The target was the small ribosomal subunit protein bS18 from Actinomycetota, possibly a single domain of it. Its site combined helix and loop residues, and the binder was an antibody Fv. All structures and binding effects reported here were computed, not measured.

Target sequence: MAKKQQPRRRTGPSTAPGRRKSCHFCRDKVSEIDYKNIAQLRRYISEKGKIRSRRITGACRRHQIQVAAAVKRAREMALLPYVG

Starting Fv: VH: QVQLTESGPGLVAPSQSLSITCTVSGFLLRLSNIHWVRQPPGKGLEWLVVILRDGDKEYNSALKSRLSISKDNSKSQVFLKMNSLQTDDTAMYYCARGLLMDYWGQGTTLTVSS VL: DIELTQSPATLSVTPGDSVSLSCRASQSISDMFHWYQQKSHESPRLLIKYASTLESGIPSRFSGSGSGTDFTLSINSVETEDFGMYFCQQNYRVKVTFGGGTKLEIK

A model of the two together, with the target as the first chain:
């Protein structure tokens, strides 16, 4: 994949360069979020079971979407509770 | 009422394989995660394996090469196989339901003896 | 794998005493930590979930505390039916381990 020679400025919320660099999933080079990592997923849900917003999680848009998918899968697998 | 019942051979010679069955009732196996846990006489609990509702699995790393697990949702049964048995595999074998193992069977004893 | 180390191995007490059992994890597991009781000739029973939440039907003399690596089960005023084995358990990433157990016995 060709590298850009300078930082890109995007108006989109999830692809801003600074937000990617501050996302701990990006810092740890996480490519996919595992639904079996239930302790990690629990940190991204509130006491009422809603997925915390990106402002709170600090995750980039890509990883936030993956967190949401992993939480949904973990609930379907009875590894996390639904809202309760 | 939720019930889990283990059944197995009782006595097996060394080097042979264990096959034990967990039969469940009072809930749908298809929607459930089932664990196997063993306990040697007078000793602690050792987790073996879980089969998740979609068939995905996680194993005790030390025993993975000797374990296999499967299930038949239509029969409400989970099957555990353990190969290459030795005398230190003698234990009570339990199945348990759910992430928190809030329901346990009564266990079935396996003795590995020559 | 995440190891759980329970201490002491045995506690000898008189009914009415208050006791604490310890369990230490080899790495942080947040609150993905649970306590089980096993009486003689019985299957284990879930006692405390998520470090500090009492399971339904468990007497209030039991309590749990801790997070991260250090966890404690407390029994306020031990009763005769409390004697038996106590196991800690972690399920941090679905894979489960149990501690080696603490035997609570009558002095």
């Amino acid at each position: 994949m060709a590298k850009k020679q300078q930082p890109r400025r995007r108006t989109g919320p999830s692809t801003a360069p600074g937000r990617r660099k501050s996302c701990h999933f990006c810092r740890d080079k996480v490519s996919e979020i595992d639904y079996k990592n239930i302790a990690q997923l629990r940190r991204y849900i509130s006491e009422k079971g809603k997925i915390r917003s990106r402002r709170i999680t600090g995750a980039c848009r890509r990883h936030q979407i993956q967190v949401a998918a992993a939480v949904k899968r973990a609930r379907e697998m009875a590894l996390l509770p639904y809202v309760g | 009422q939720v019930q889990l019942t283990e059944s197995g051979p009782g006595l097996v010679a060394p080097s042979q394989s264990l096959s034990i069955t967990c039969t469940v009732s009072g809930f749908l196996l298809r929607l459930s995660n089932i664990h196997w846990v063993r306990q040697p006489p007078g000793k602690g609990l050792e987790w073996l394996v879980v089969i998740l509702r979609d068939g995905d699995k996680e194993y005790n790393s030390a025993l993975k090469s000797r374990l296999s697990i499967s299930k038949d949702n239509s029969k409400s049964q989970v099957f555990l196989k353990m190969n290459s048995l030795q005398t230190d595999d003698t234990a009570m074998y339990y199945c348990a339901r759910g992430l928190l193992m809030d329901y346990w069977g009564q266990g079935t004893t396996l003795t590995v003896s020559s | 794998d995440i190891e759980l180390t329970q201490s002491p191995a045995t506690l000898s007490v008189t009914p009415g005493d208050s006791v604490s059992l310890s369990c230490r994890a080899s790495q942080s597991i947040s609150d993905m930590f649970h306590w089980y009781q096993q009486k003689s000739h019985e299957s284990p029973r879930l006692l405390i979930k998520y470090a500090s939440t009492l399971e339904s039907g468990i007497p209030s003399r039991f309590s749990g505390s801790g997070s991260g690596t250090d966890f404690t089960l407390s029994i306020n005023s031990v009763e005769t039916e409390d004697f038996g084995m106590y196991f800690c358990q972690q399920n941090y990433r679905v894979k489960v381990t149990f501690g080696g157990g603490t035997k609570l016995e009558i002095k």

The site comprised helical residues I38, A39, R42, R73, E76 and M77 and loop residues Y35, K36, N37, A78 and L79. Numbering ran sequentially along each chain. Binder residues are marked VH or VL, and unmarked residues belong to the target. Each round modified the parent, the best design up to that point. The starting Fv had no reliably modelled binding mode.

## Round 1

In the VH R53W variant, the predicted hold on the target was weaker. The change replaced a flexible cation in CDR-H2 with a bulky aromatic ring. Neither design settled into a dependable pose, so no contact could explain the decline, and the parent was kept.

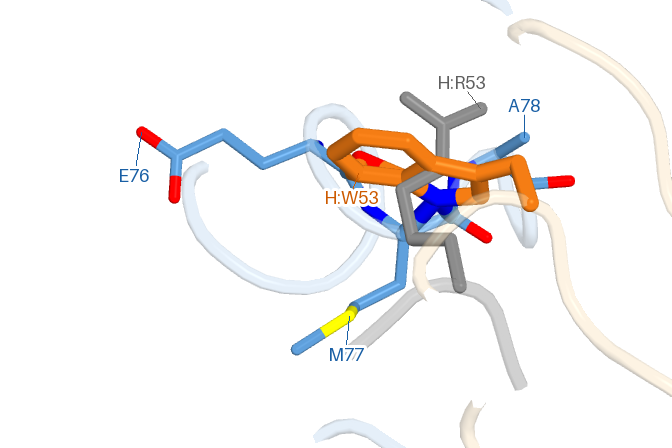
VH R53W near target E76, M77 and A78, with the old side chain gray, the new one orange and target residues blue. In every panel, a dashed line is a polar contact in that particular model; some don't hold up in repeat predictions, and the text doesn't count them.

## Round 2

In simulations of the complex, VH L52P+R53Y was predicted to bind less favorably than the parent and was dropped. Proline restricts the backbone, and tyrosine put another aromatic ring in CDR-H2. With the pose still uncertain, neither change could be singled out.

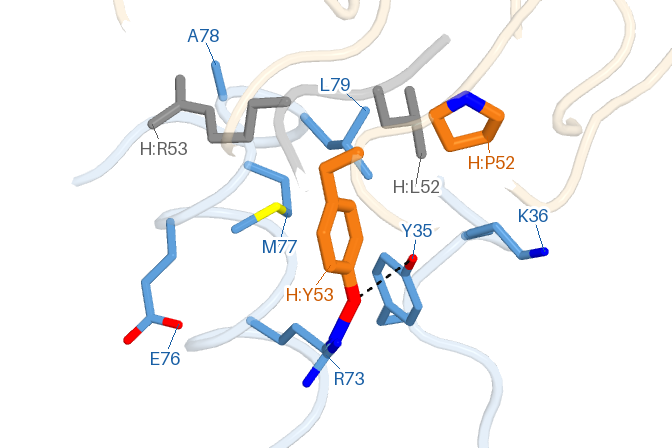
VH L52P+R53Y with target Y35, K36, R73 and E76 through L79.

## Round 3

VH E58R was predicted to give a probably worse binder and was not retained. It reversed a charge in CDR-H2. Added positive charge might suit this basic target poorly, but there were no trustworthy contacts to support that inference.

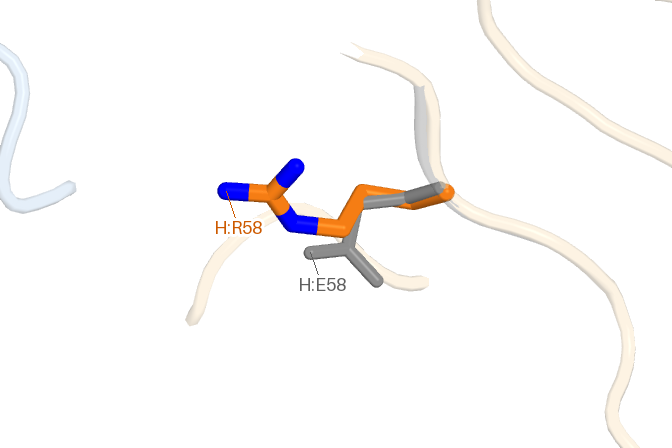
VH E58R, with the parent laid onto the variant's pose and no target residue close enough to be drawn.

## Round 4

Computational assessment placed VH D54N about level with the parent, which was kept. The change removed a negative charge from CDR-H2 while preserving its shape. Because the pose remained unresolved, the result said little about that charge in a defined interface.

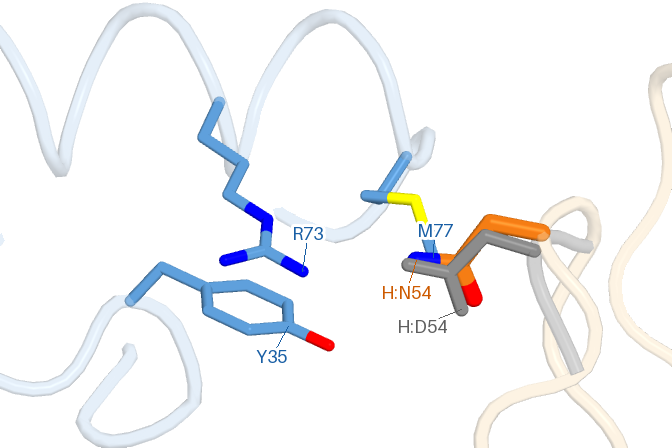
VH D54N with target Y35, R73 and M77.

## Round 5

When introduced together, VH E58Y+L99F impaired predicted binding and were discarded. Aromatic rings replaced an acid in CDR-H2 and a leucine in CDR-H3. Again no reliable pose emerged, leaving the cause unassigned.

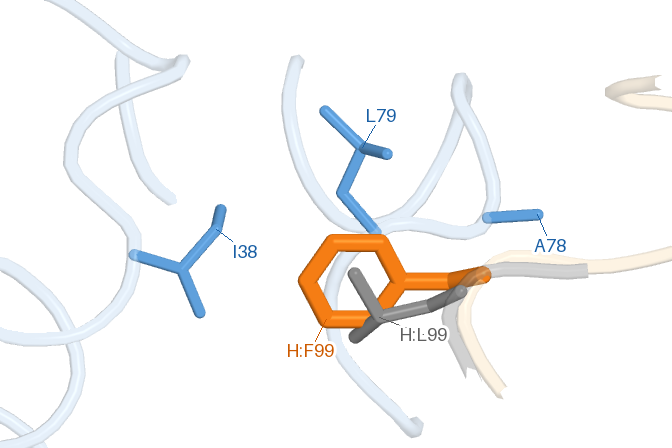
VH L99F with target I38, A78 and L79.

## Round 6

In the VL Y92E variant, the modelled hold on the target was far stronger, and this design became the parent. A well-defined pose appeared for the first time. VL E92, in CDR-L3, formed backbone-to-backbone hydrogen bonds with I38 and A39 and rested against A39.

These bonds did not involve the carboxylate. Removing the tyrosine ring may therefore have let the two main chains approach, although the tyrosine's own contacts were unknown.

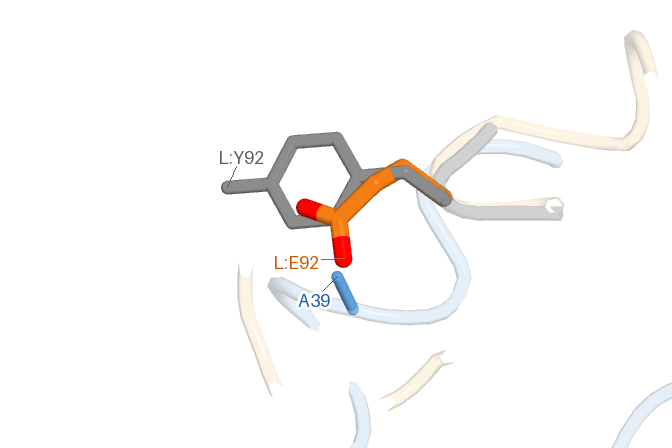
VL Y92E with target A39.

## Round 7

In simulations of the complex, VH R53P + VL E92S was predicted to bind more favorably than the parent, and both changes were carried forward. VH P53 preserved the arginine's packing against M77 but lacked its hydrogen bond to the E76 backbone. VL S92 retained the main-chain bonds to I38 and A39 while giving up the packing on A39, so those bonds did not require an acid.

Elsewhere, VH L52 ceased packing against M77, and VH K57 lost a backbone hydrogen bond to K36. These losses did not explain the gain. Proline may have steadied CDR-H2, but neither change was tested alone.

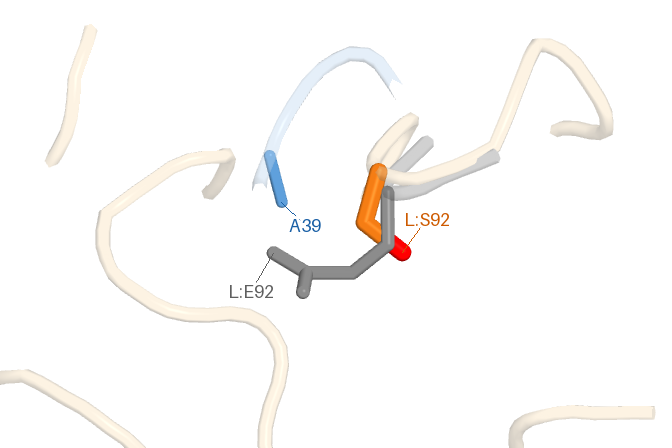
VL E92S with target A39.

## Round 8

VH K57F was predicted to be a roughly neutral change and was not adopted. Both lysine and phenylalanine only grazed K36, suggesting that this CDR-H2 side chain contributed little. A salt bridge between VL R93 and D34 disappeared without evident cost.

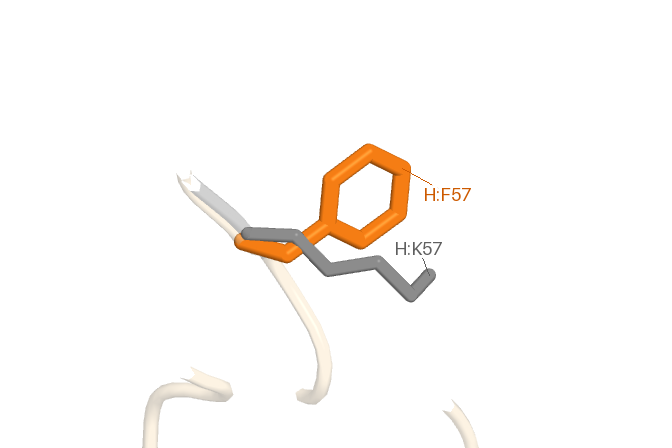
VH K57F, with no target residue close enough to be drawn.

## Round 9

The calculations placed VH P53V + VL R93G far below the parent, and the pair was rejected. Valine packed against M77 as proline had. In CDR-L3, VL R93 had formed a salt bridge with D34 and lain against N37, whereas glycine merely brushed K36 and I38. VL V94 also lost its packing on I38, although VH L52 regained M77.

Since the salt bridge had seemed dispensable in round 8, lost packing or a looser CDR-L3 was the more plausible cause. A contribution from removing the proline could not be excluded.

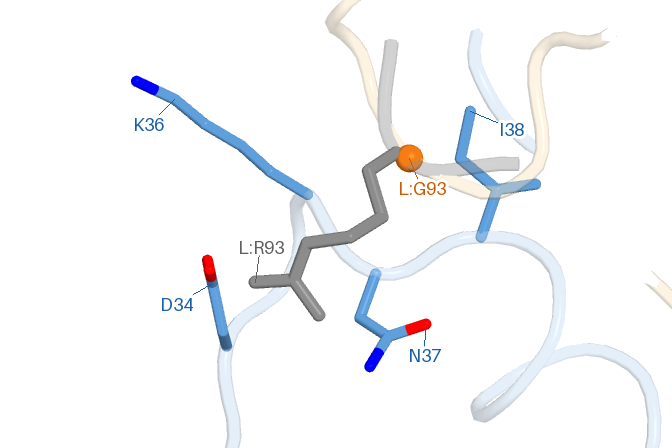
VL R93G with target D34, K36, N37 and I38.

## Round 10

When introduced into CDR-L3, VL V94L improved predicted binding, and the variant became the parent. Leucine kept the valine's packing against K36, I38 and L79 and added a backbone-to-backbone hydrogen bond with K36. Its longer side chain probably fitted this largely nonpolar patch better.

The effect extended to CDR-H2, where VH L52 packed against M77, VH D56 gained a salt bridge with R73, and VH K57 recovered its backbone bond to K36. The bridge from VL R93 to D34 was lost.

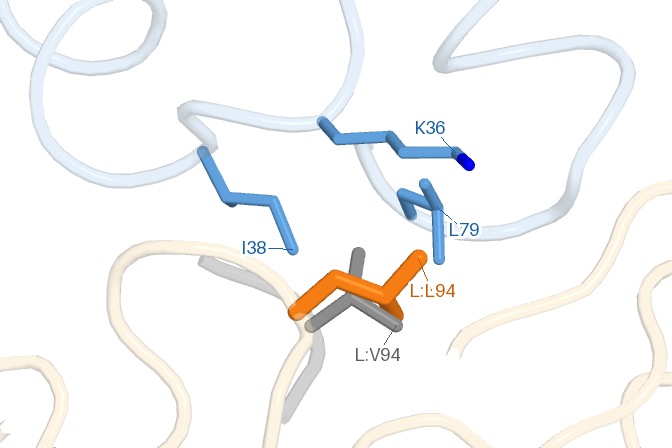
VL V94L with target K36, I38 and L79.

## Round 11

In the VL L94D variant, the predicted hold on the target was far weaker, and the parent was kept. Leucine had packed against K36, I38 and L79 and hydrogen-bonded to the K36 backbone; with aspartate, no dependable pose remained. A short, charged side chain was probably costly to bury beside I38 and L79, despite the nearby lysine.

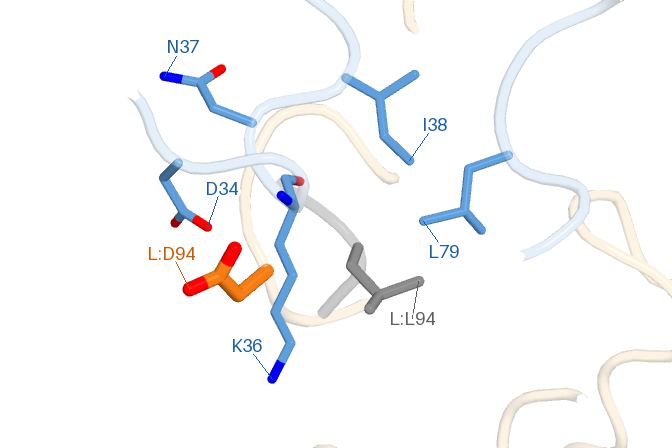
VL L94D laid onto the parent's pose, with target D34, K36, N37, I38 and L79.

## Round 12

In simulations of the complex, VL N91K was predicted to bind far less favorably than the parent and was discarded. The asparagine, in CDR-L3, had only skimmed I38, and lysine made no persistent target contact.

The three CDR-H2 contacts gained in round 10 all disappeared. In exchange, VH N33 in CDR-H1 bonded to the A78 backbone and VL R93 again paired with D34. The long, charged side chain may have disturbed how the loops sat on the target.

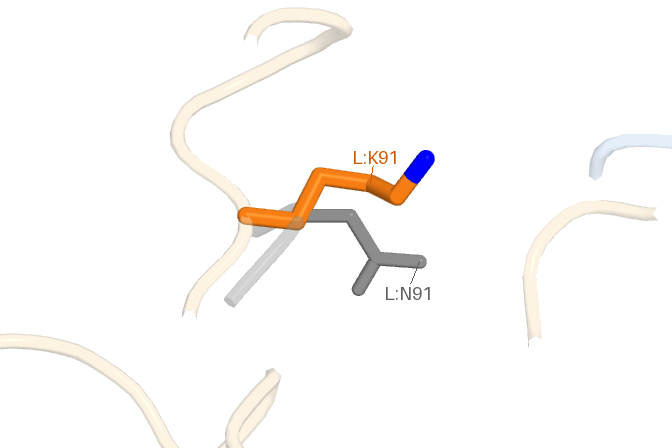
VL N91K, with no target residue close enough to be drawn.

## Round 13

VH L52F+D54S was predicted to give a probably worse binder and was not retained. Phenylalanine packed against M77 and L79, whereas leucine had covered Y35 and M77. Serine lacked the aspartate's salt bridge with R73 and made only glancing contact with M77.

VH D56 lost its hydrogen bond to Y35 and its salt bridge with K36, and the hydrogen bond from VH N33 moved from the backbone of M77 to that of A78. New packing of VH P53 on A78 and VH D56 on M77 apparently did not compensate. CDR-H2 seemed to have shifted away from its polar partners, through either change or both.

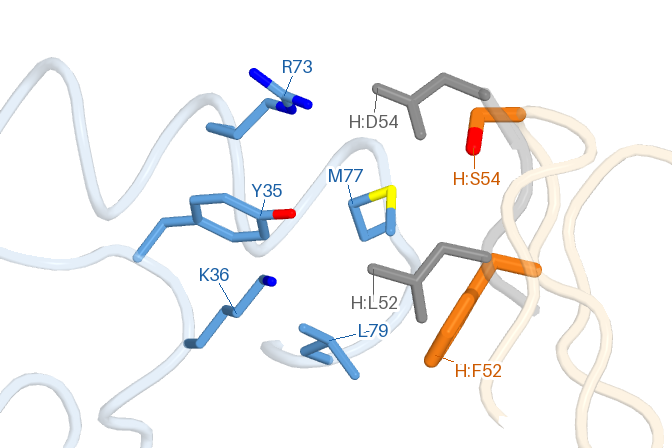
VH L52F+D54S with target Y35, K36, R73, M77 and L79.

## Round 14

The calculations ranked VH L52V + VL S92D far below the parent, which was kept. The shorter valine reached M77 but no longer Y35. VL D92 lost the main-chain bonds to I38 and A39 and only brushed N37 and A39.

The backbone bonds from VH K57 and VL L94 to K36 also vanished, as did the packing of VL M32 against R42, while VH N33 gained a bond to the A78 backbone. Losing the main-chain pairing plausibly drove the decline. Glutamate had supported that pairing, so charge alone was an unlikely cause, and the two changes were not separated.

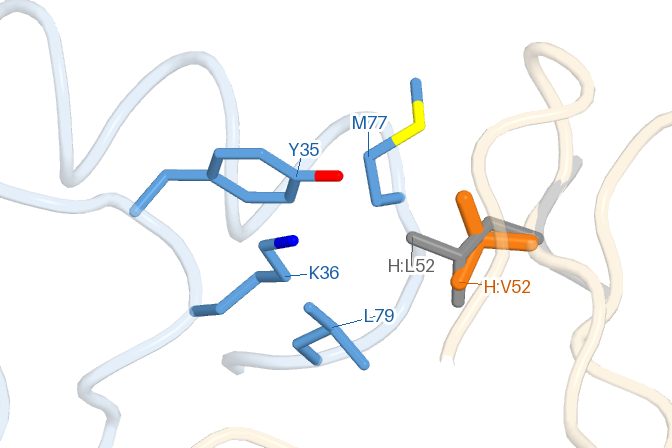
VH L52V with target Y35, K36, M77 and L79.

## Round 15

When introduced into the parent, VL N91T impaired predicted binding and was dropped. Threonine touched I38 as lightly as asparagine had, but VH L99 lost its packing on L79, and VL L94 its packing on I38. As with lysine, the damage appeared at other residues, suggesting that VL N91 helped position its neighbors.

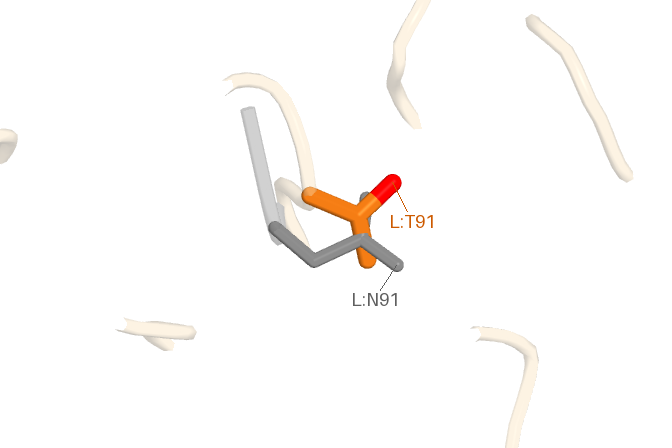
VL N91T, with no target residue close enough to be drawn.

## The resulting design

The best design came from round 10 and carried VH R53P + VL Y92S+V94L. It had a confidently modelled interface and was predicted to bind far better than the starting Fv.

Final Fv: VH: QVQLTESGPGLVAPSQSLSITCTVSGFLLRLSNIHWVRQPPGKGLEWLVVILPDGDKEYNSALKSRLSISKDNSKSQVFLKMNSLQTDDTAMYYCARGLLMDYWGQGTTLTVSS VL: DIELTQSPATLSVTPGDSVSLSCRASQSISDMFHWYQQKSHESPRLLIKYASTLESGIPSRFSGSGSGTDFTLSINSVETEDFGMYFCQQNSRLKVTFGGGTKLEIK

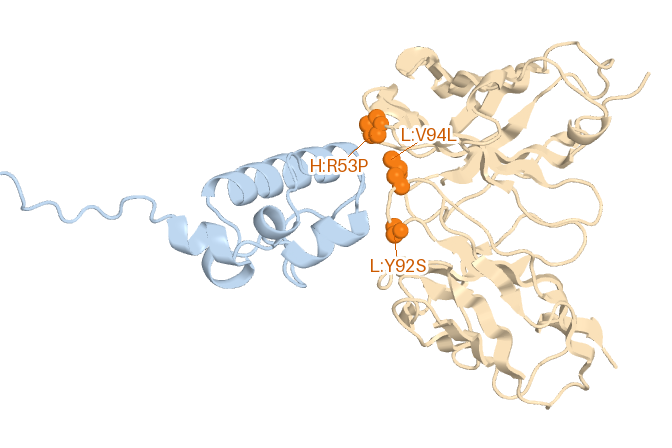
The final complex, with the target pale blue, the binder pale orange and side chains differing from the start shown as orange spheres.

## What the predictions favored

The predictions favored main-chain pairing between CDR-L3 and the target at K36, I38 and A39. Serine or glutamate at VL 92 supported it, and leucine was preferred at VL 94, where it joined VH L99 against I38 and L79. VL R93 lay against N37, and asparagine was preferred at VL 91 despite little direct contact. Nearby, VL M32 covered I38, A39 and R42, while VL Y50 packed against R42.

The models also favored modest nonpolar side chains around M77, supplied by VH L52 and VH P53, with VH N33 bonding to its backbone. Acids met the target's basic residues: VH D54 and VH D56 paired with R73, VH D56 and VH E58 with K36, and VL D31 with R42. VH D56 also hydrogen-bonded to Y35.

The predictions argued against aspartate at VL 94, lysine or threonine at VL 91, tyrosine at VL 92 and, less securely, tryptophan at VH 53 or arginine at VH 58. Glycine at VL 93, aspartate at VL 92, serine at VH 54 and replacements of VH L52 were disfavored only as members of pairs, so their individual costs remained uncertain.